The target was a YkgJ family cysteine cluster protein from Pyrodictiaceae.

Target sequence: MPVLQLALRLQGLVLNHHPLERRLNFLRRNTVKILLSVSTSPPELRLACSIGSRYCAKCCYGTEMPLSKEDIKRIMSLGYEIHEFVKVEADGIPRLKNVNGHCVFLDEDTGRCKIYPWRPLGCRLYPLVYVDGTGPGFDEYCPLVKLLTDDEKNLIIKRLGKYLLKLVEEVYG

Starting nanobody, numbered sequentially along the chain: QLQLVESGGGLVQAGGSMRLSCAASRNYEPFTMGWHRQAPGKQRELVAKISGDSTVYADSVKGRFTISRDNTKNTVYLQMNSLKVEDTAVYYCAAFHLQGERYYWGQGTQVTVSS

Modelled complex:
Amino acid sequence: MPVLQLALRLQGLVLNHHPLERRLNFLRRNTVKILLSVSTSPPELRLACSIGSRYCAKCCYGTEMPLSKEDIKRIMSLGYEIHEFVKVEADGIPRLKNVNGHCVFLDEDTGRCKIYPWRPLGCRLYPLVYVDGTGPGFDEYCPLVKLLTDDEKNLIIKRLGKYLLKLVEEVYG
Amino acid sequence: QLQLVESGGGLVQAGGSMRLSCAASRNYEPFTMGWHRQAPGKQRELVAKISGDSTVYADSVKGRFTISRDNTKNTVYLQMNSLKVEDTAVYYCAAFHLQGERYYWGQGTQVTVSS
């Protein structure tokens, strides 16, 4: 129910539904879905990051996304070797590797992540981030964050905040 | 990697003004930019930070210091007015990457306020 209510609330805020499919009773309609998934797969927050055939990929350029042990295992199970996608920085933290200024998994032509269903937990939760000194919050660098109401932000934190805190504790703790 | 280079420090008399600059080696928009300082014998402390349109100042500098930025130059500034001897410190530019939970630091610039 909350996911549907959030989707309906955002319909009027994101006006990007392509005109190639005519709808007899409607002018161009744009729908935004916020999907909060707490399943056996890693949980995720989905905002409307796709526009037509392209994805917004701002967060994949210059990525510094930390990787949990489970993230690394999941990605290796797809057939990747650890050195292909992990970089350990001076702080000792394993992070996603960049090539030519963007995440190794970014397809620049489409803006799509090559491993989208298997993304690291931090990528699945972004723009939900840990704000130093405060706790779970939102990275306003993501253009969709300004479209979220306080109620929507609170719901996202309530549902997904514990997964973020677990990641932070494992990687930084 | 992001590199930060501070400039503008030096000696100034109490009551005077000084402007520090921090040039970033690339687009800093994903980062919360800020200034920290470390006085002799003290821990490094936040002076001011800016993220988007939001600014935060330490109580000790409110009304005297102003953080600002010029995104066309990837440069962040700290305007310091009504300087006091207790403002004497090494001032560090900092960039915090929220996604990565990581700080980048400049080498620091000395500010000395003489009475």

All structures and changes in binding were computed, and none was checked by experiment.

## Variant 1: Glu29Arg and Arg102Lys

In the starting binder, Glu29 of CDR1 rested against target Tyr141, and Arg102 of CDR3 formed a salt bridge with target Glu89. Against this first incumbent, Glu29Arg with Arg102Lys was predicted to bind far more weakly. No reliable complex emerged, and neither mutation could be blamed individually.

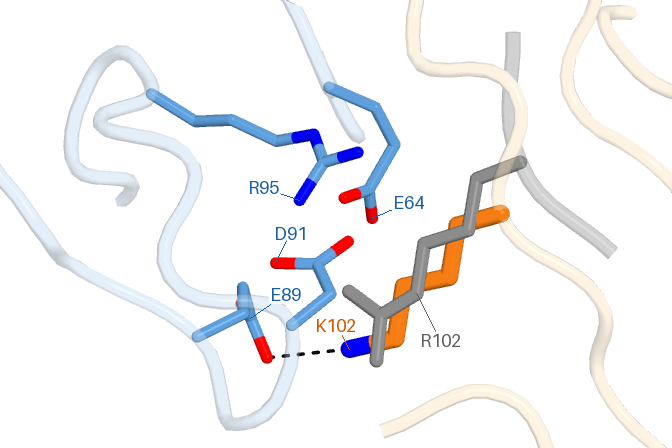
Arg102Lys near target Glu64, Glu89, Asp91 and Arg95, with the old side chain gray, the new one orange and target residues blue. Only one of the repeated predictions is pictured each time, with dashes for its possible hydrogen bonds; the text counts only contacts that most of the models share.

## Variant 2: Gln99Met

CDR3 Gln99 hydrogen-bonded to target Thr63 and the backbone of Cys59, Glu64 and Met65, and lay against Met65 and Tyr126. For this binder, Gln99Met was predicted to hinder binding severely. Its placement was uncertain, plausibly because methionine cannot reproduce the amide's hydrogen bonds.

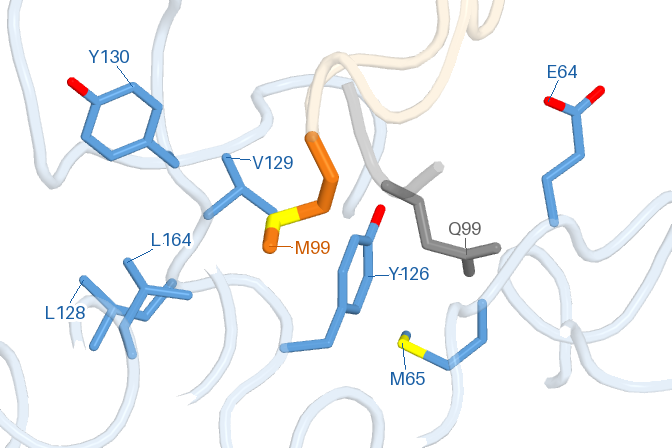
Gln99Met, overlaid on the incumbent's pose, near target Glu64, Met65 and Tyr126.

## Variant 3: Pro30Tyr and Gly100Lys

CDR1 Pro30 touched target Tyr141, while the backbone of CDR3 Gly100 hydrogen-bonded to target Arg95 and Tyr172. The computed outcome of Pro30Tyr with Gly100Lys was strongly negative for binding, with no dependable pose. Lysine may have crowded or repelled target Arg95, but its effect was not isolated.

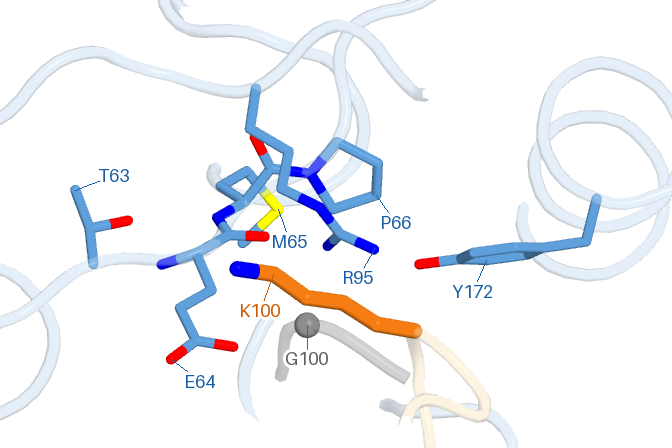
Gly100Lys, overlaid on the incumbent's pose, near target Pro66, Arg95 and Tyr172.

## Variant 4: Gly100Phe

Gly100Phe altered only the glycine whose backbone engaged target Arg95 and Tyr172. The prediction pointed to a large loss for binding, and the binder had no settled position. As with lysine, there was probably too little room for a bulky side chain.

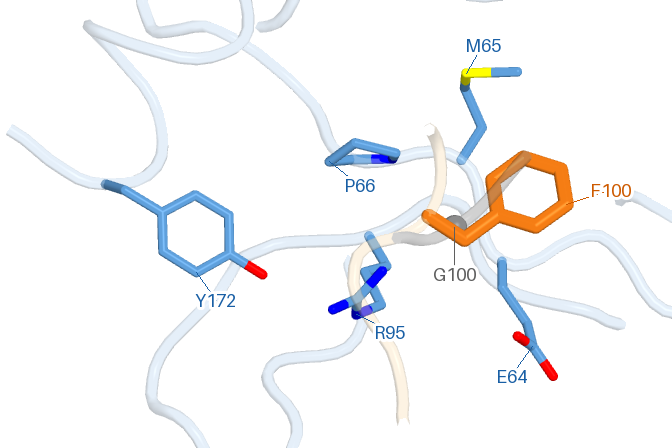
Gly100Phe near target Pro66, Arg95 and Tyr172.

## Variant 5: Pro30Arg

Pro30Arg replaced the CDR1 proline lying against target Tyr141. It was expected to leave the binder better able to bind, and the variant became the incumbent. Arg30 kept that contact and hydrogen-bonded to target Tyr126, while binder His97 gained a bond to the backbone of target Gly62. A long polar side chain apparently reached partners that proline could not.

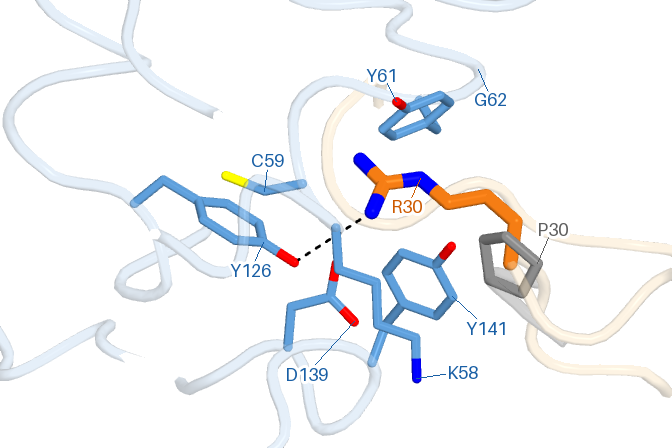
Pro30Arg near target Tyr126, Asp139 and Tyr141.

## Variant 6: Gln99Ile

Gln99Ile removed the binder amide that bonded to target Thr63 and the nearby backbone. Relative to the incumbent, predicted binding was far weaker, and no trustworthy arrangement was found. Like methionine, isoleucine presumably left those polar groups without a partner.

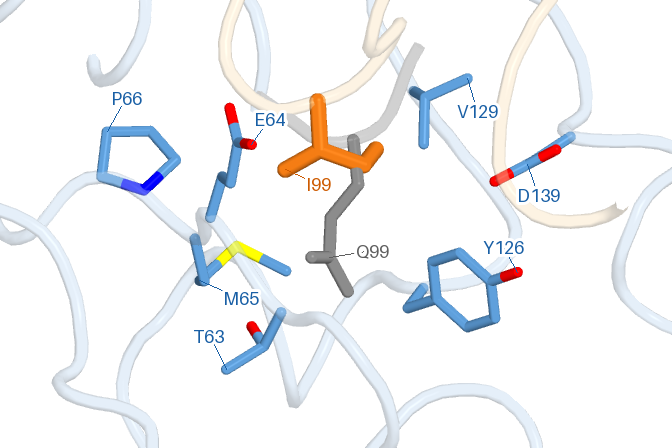
Gln99Ile near target Thr63, Glu64, Met65 and Tyr126.

## Variant 7: Arg102Tyr

In the incumbent, Arg102 formed salt bridges with target Glu64 and Glu89, despite lying near target Arg95. For this binder, Arg102Tyr was predicted to hinder binding greatly. The new contacts could not be established, but neutral tyrosine probably suited the two acidic residues poorly.

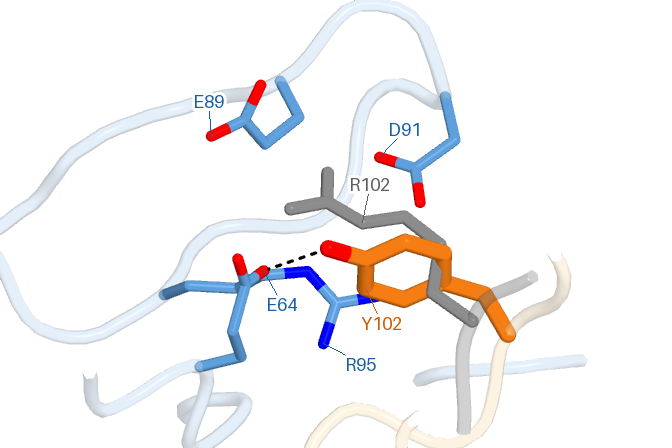
Arg102Tyr near target Glu64, Glu89 and Arg95.

## Variant 8: Arg30Trp and Ser51Asn

Binder Arg30 contacted target Tyr126 and Tyr141, whereas CDR2 Ser51 only grazed target Glu140. Computed against the incumbent, Arg30Trp with Ser51Asn was strongly negative for binding and gave no well-defined complex. Losing arginine's polar tip was a possible cause, although this variant could not separate the mutations.

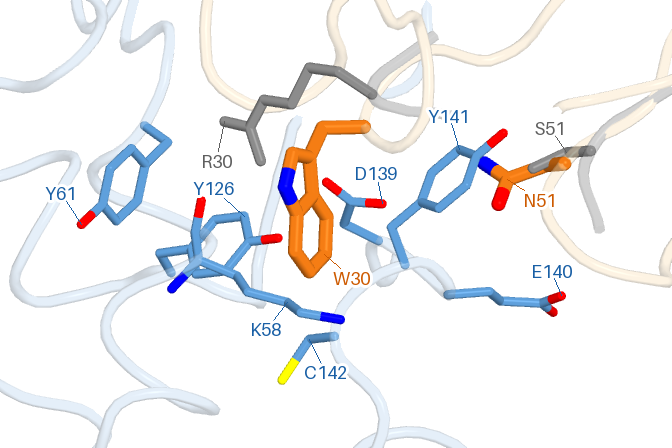
Arg30Trp and Ser51Asn near target Tyr126, Glu140 and Tyr141.

## Variant 9: Tyr103Thr

CDR3 Tyr103 hydrogen-bonded to target Asp132. In the prediction, Tyr103Thr made little difference to binding, and the incumbent was retained. Thr103 had no consistent partner, and binder Phe96 and Leu98 lost contact with target Asp132 and Val131, respectively. These interactions seemed dispensable in this background.

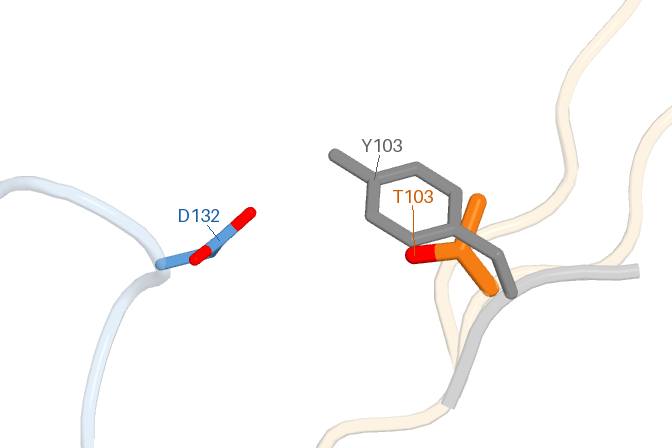
Tyr103Thr near target Asp132.

## Variant 10: Arg30Trp

Arg30Trp alone replaced the arginine touching target Tyr126 and Tyr141. It was expected to leave the binder far less able to bind, and no credible pose resulted. Tryptophan was thus damaging without Ser51Asn, perhaps because its rigid ring could not match arginine's flexible, polar reach.

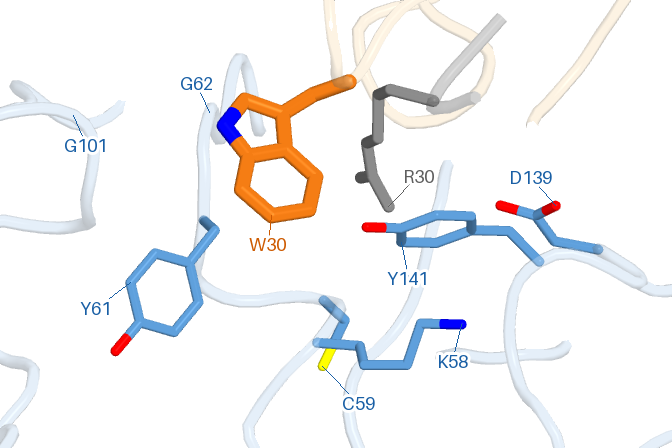
Arg30Trp near target Tyr61, Asp139 and Tyr141.

## Variant 11: Gly52Ile and Phe96Tyr

CDR2 Gly52 had no stable contact, and CDR3 Phe96 lay against target Asp132. Predicted binding with Gly52Ile and Phe96Tyr was stronger than the incumbent's, and both were carried forward. Ile52 met target Tyr141, Tyr96 added hydrogen bonds to the backbone of target Tyr130 and Asp132, and binder Ser51 bonded to target Glu140. The added packing, the new hydroxyl or both could have been responsible.

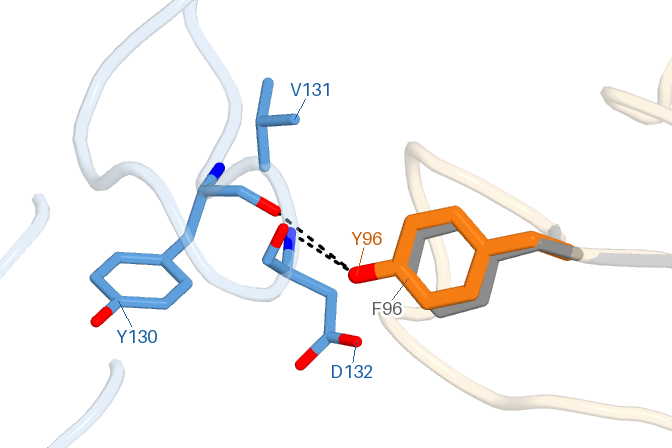
Phe96Tyr near target Tyr130, Val131 and Asp132.

## Variant 12: Glu101His

CDR3 Glu101 rested against target Tyr130 and Tyr172 and hydrogen-bonded to the Tyr130 backbone. For this binder, Glu101His was predicted to help binding and was adopted. His101 lost the bond but touched target Asp132 as well as both tyrosines, while binder Leu98 left target Val131. Histidine probably offered ring packing without a negative charge near Asp132.

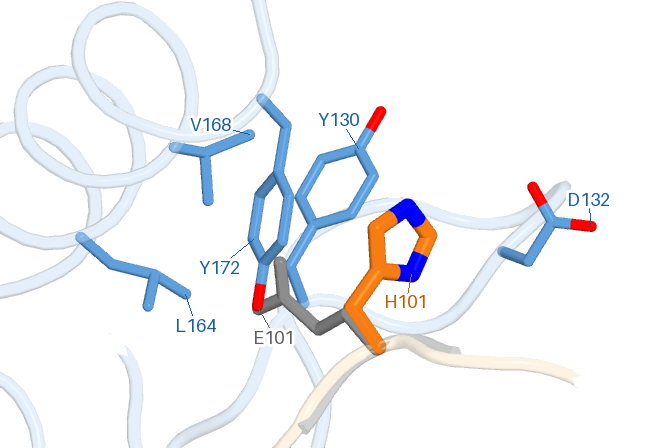
Glu101His near target Tyr130, Asp132 and Tyr172.

## Variant 13: Arg30Gln

Binder Arg30 now formed a salt bridge with target Asp139, bonded to the backbone of Cys59 and Tyr61, and touched Tyr141. The computed outcome of Arg30Gln was negative for binding. Gln30 kept only the Tyr61 and Tyr141 contacts, and binder Asp53 lost its salt bridge with target Lys146. Polarity without positive charge appeared to be an incomplete substitute.

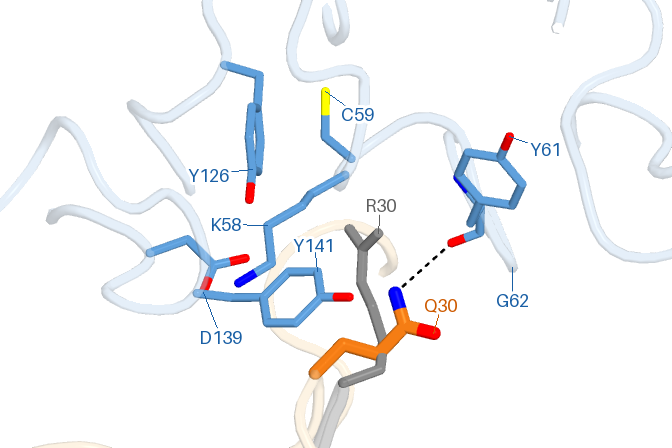
Arg30Gln near target Cys59, Tyr61, Asp139 and Tyr141.

## Variant 14: Tyr96Phe and Leu98Ile

In CDR3, Tyr96 bonded to the backbone of target Tyr130 and Asp132, and Leu98 touched target Val129 and Asp139. Tyr96Phe with Leu98Ile amounted to a predicted loss for binding. Ile98 kept leucine's partners, but Phe96 held no steady contact. Target Asp132 lost binder Tyr103 and gained a bond to binder His101. The missing hydroxyl was the likelier cause, though it was not tested alone.

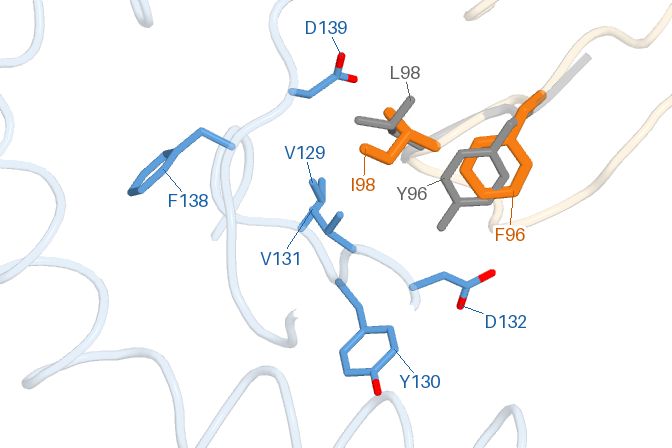
Tyr96Phe and Leu98Ile near target Val129, Tyr130, Asp132 and Asp139.

## Variant 15: His101Gly

His101Gly removed the ring lying against target Tyr130, Asp132 and Tyr172. The variant was expected to be less able to bind than the incumbent. Gly101 only brushed Tyr172, although binder Leu98 regained target Val131. This suggested that histidine contributed packing beyond simply removing glutamate's charge.

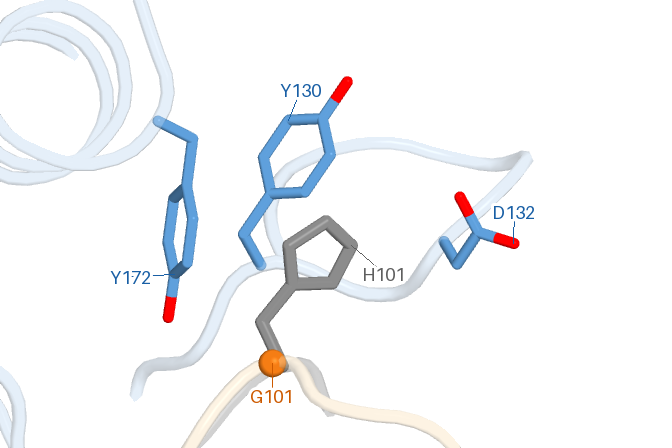
His101Gly near target Tyr130, Asp132 and Tyr172.

## Variant 16: Gln99Pro

Gln99Pro replaced the glutamine bonded to target Cys59, Thr63, Glu64 and Met65. Against the incumbent, predicted binding was weaker. Pro99 touched target Tyr126 and Val129 but made none of those bonds. Binder Asp53 also lost its bridge to target Lys146, and binder Tyr96 its bond to target Asp132. The missing amide was again the probable cause.

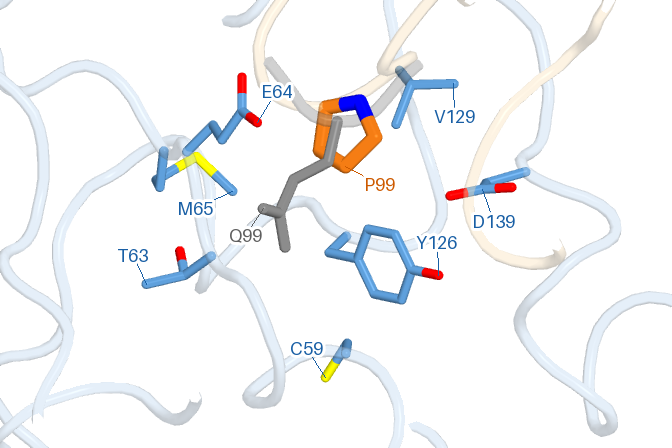
Gln99Pro near target Thr63, Met65, Tyr126 and Val129.

## Variant 17: His97Val

CDR3 His97 bonded to the backbone of target Gly62 and rested against Glu64. For this binder, His97Val was predicted to hinder binding severely. Val97 kept only the Glu64 contact. Binder Ser51, Asp53 and Tyr96 lost polar links to target Glu140, Lys146 and Tyr130, respectively, while binder Arg26 gained a salt bridge to target Glu64 and binder Leu98 touched target Val131. Histidine's hydrogen bond may have helped to align the wider interface.

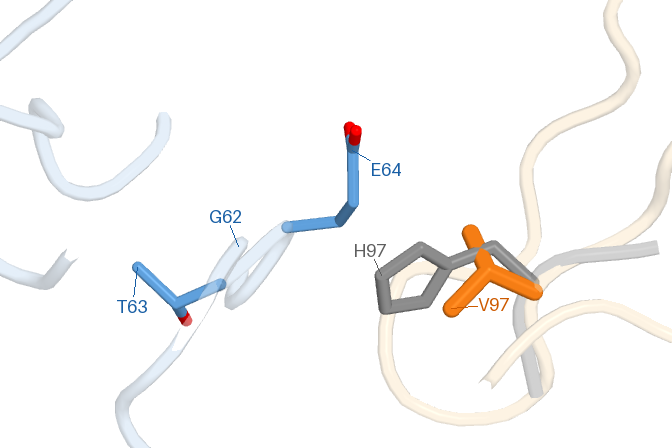
His97Val near target Gly62, Thr63 and Glu64.

## Final design and target preferences

The best design was variant 12, which carried Pro30Arg, Gly52Ile, Phe96Tyr and Glu101His and was predicted to bind far better than the start.

Final sequence: QLQLVESGGGLVQAGGSMRLSCAASRNYERFTMGWHRQAPGKQRELVAKISIDSTVYADSVKGRFTISRDNTKNTVYLQMNSLKVEDTAVYYCAAYHLQGHRYYWGQGTQVTVSS

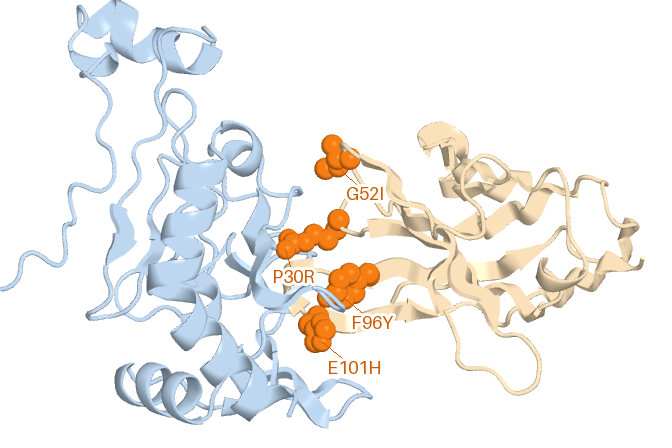
The final complex, with the target pale blue, the binder pale orange and side chains that differ from the start as orange spheres.

The predictions favored an interface carried by binder residues 96 to 104 and position 30, with many hydrogen bonds to the target's backbone. Gln99 and His97 supplied such bonds, as did Arg30, whose positive charge also matched target Asp139. The preferred residues elsewhere in CDR3 were a compact glycine at 100, a histidine ring at 101 against target Tyr130 and Tyr172, and arginine at 102 beside target Glu89. Binder Tyr96 and Ile52 were favored as a pair, while position 103 tolerated threonine.

The predictions argued against nonpolar replacements at binder positions 97 and 99, bulk at 100, loss of the side chain at 101, tyrosine at 102, and tryptophan or glutamine in place of Arg30.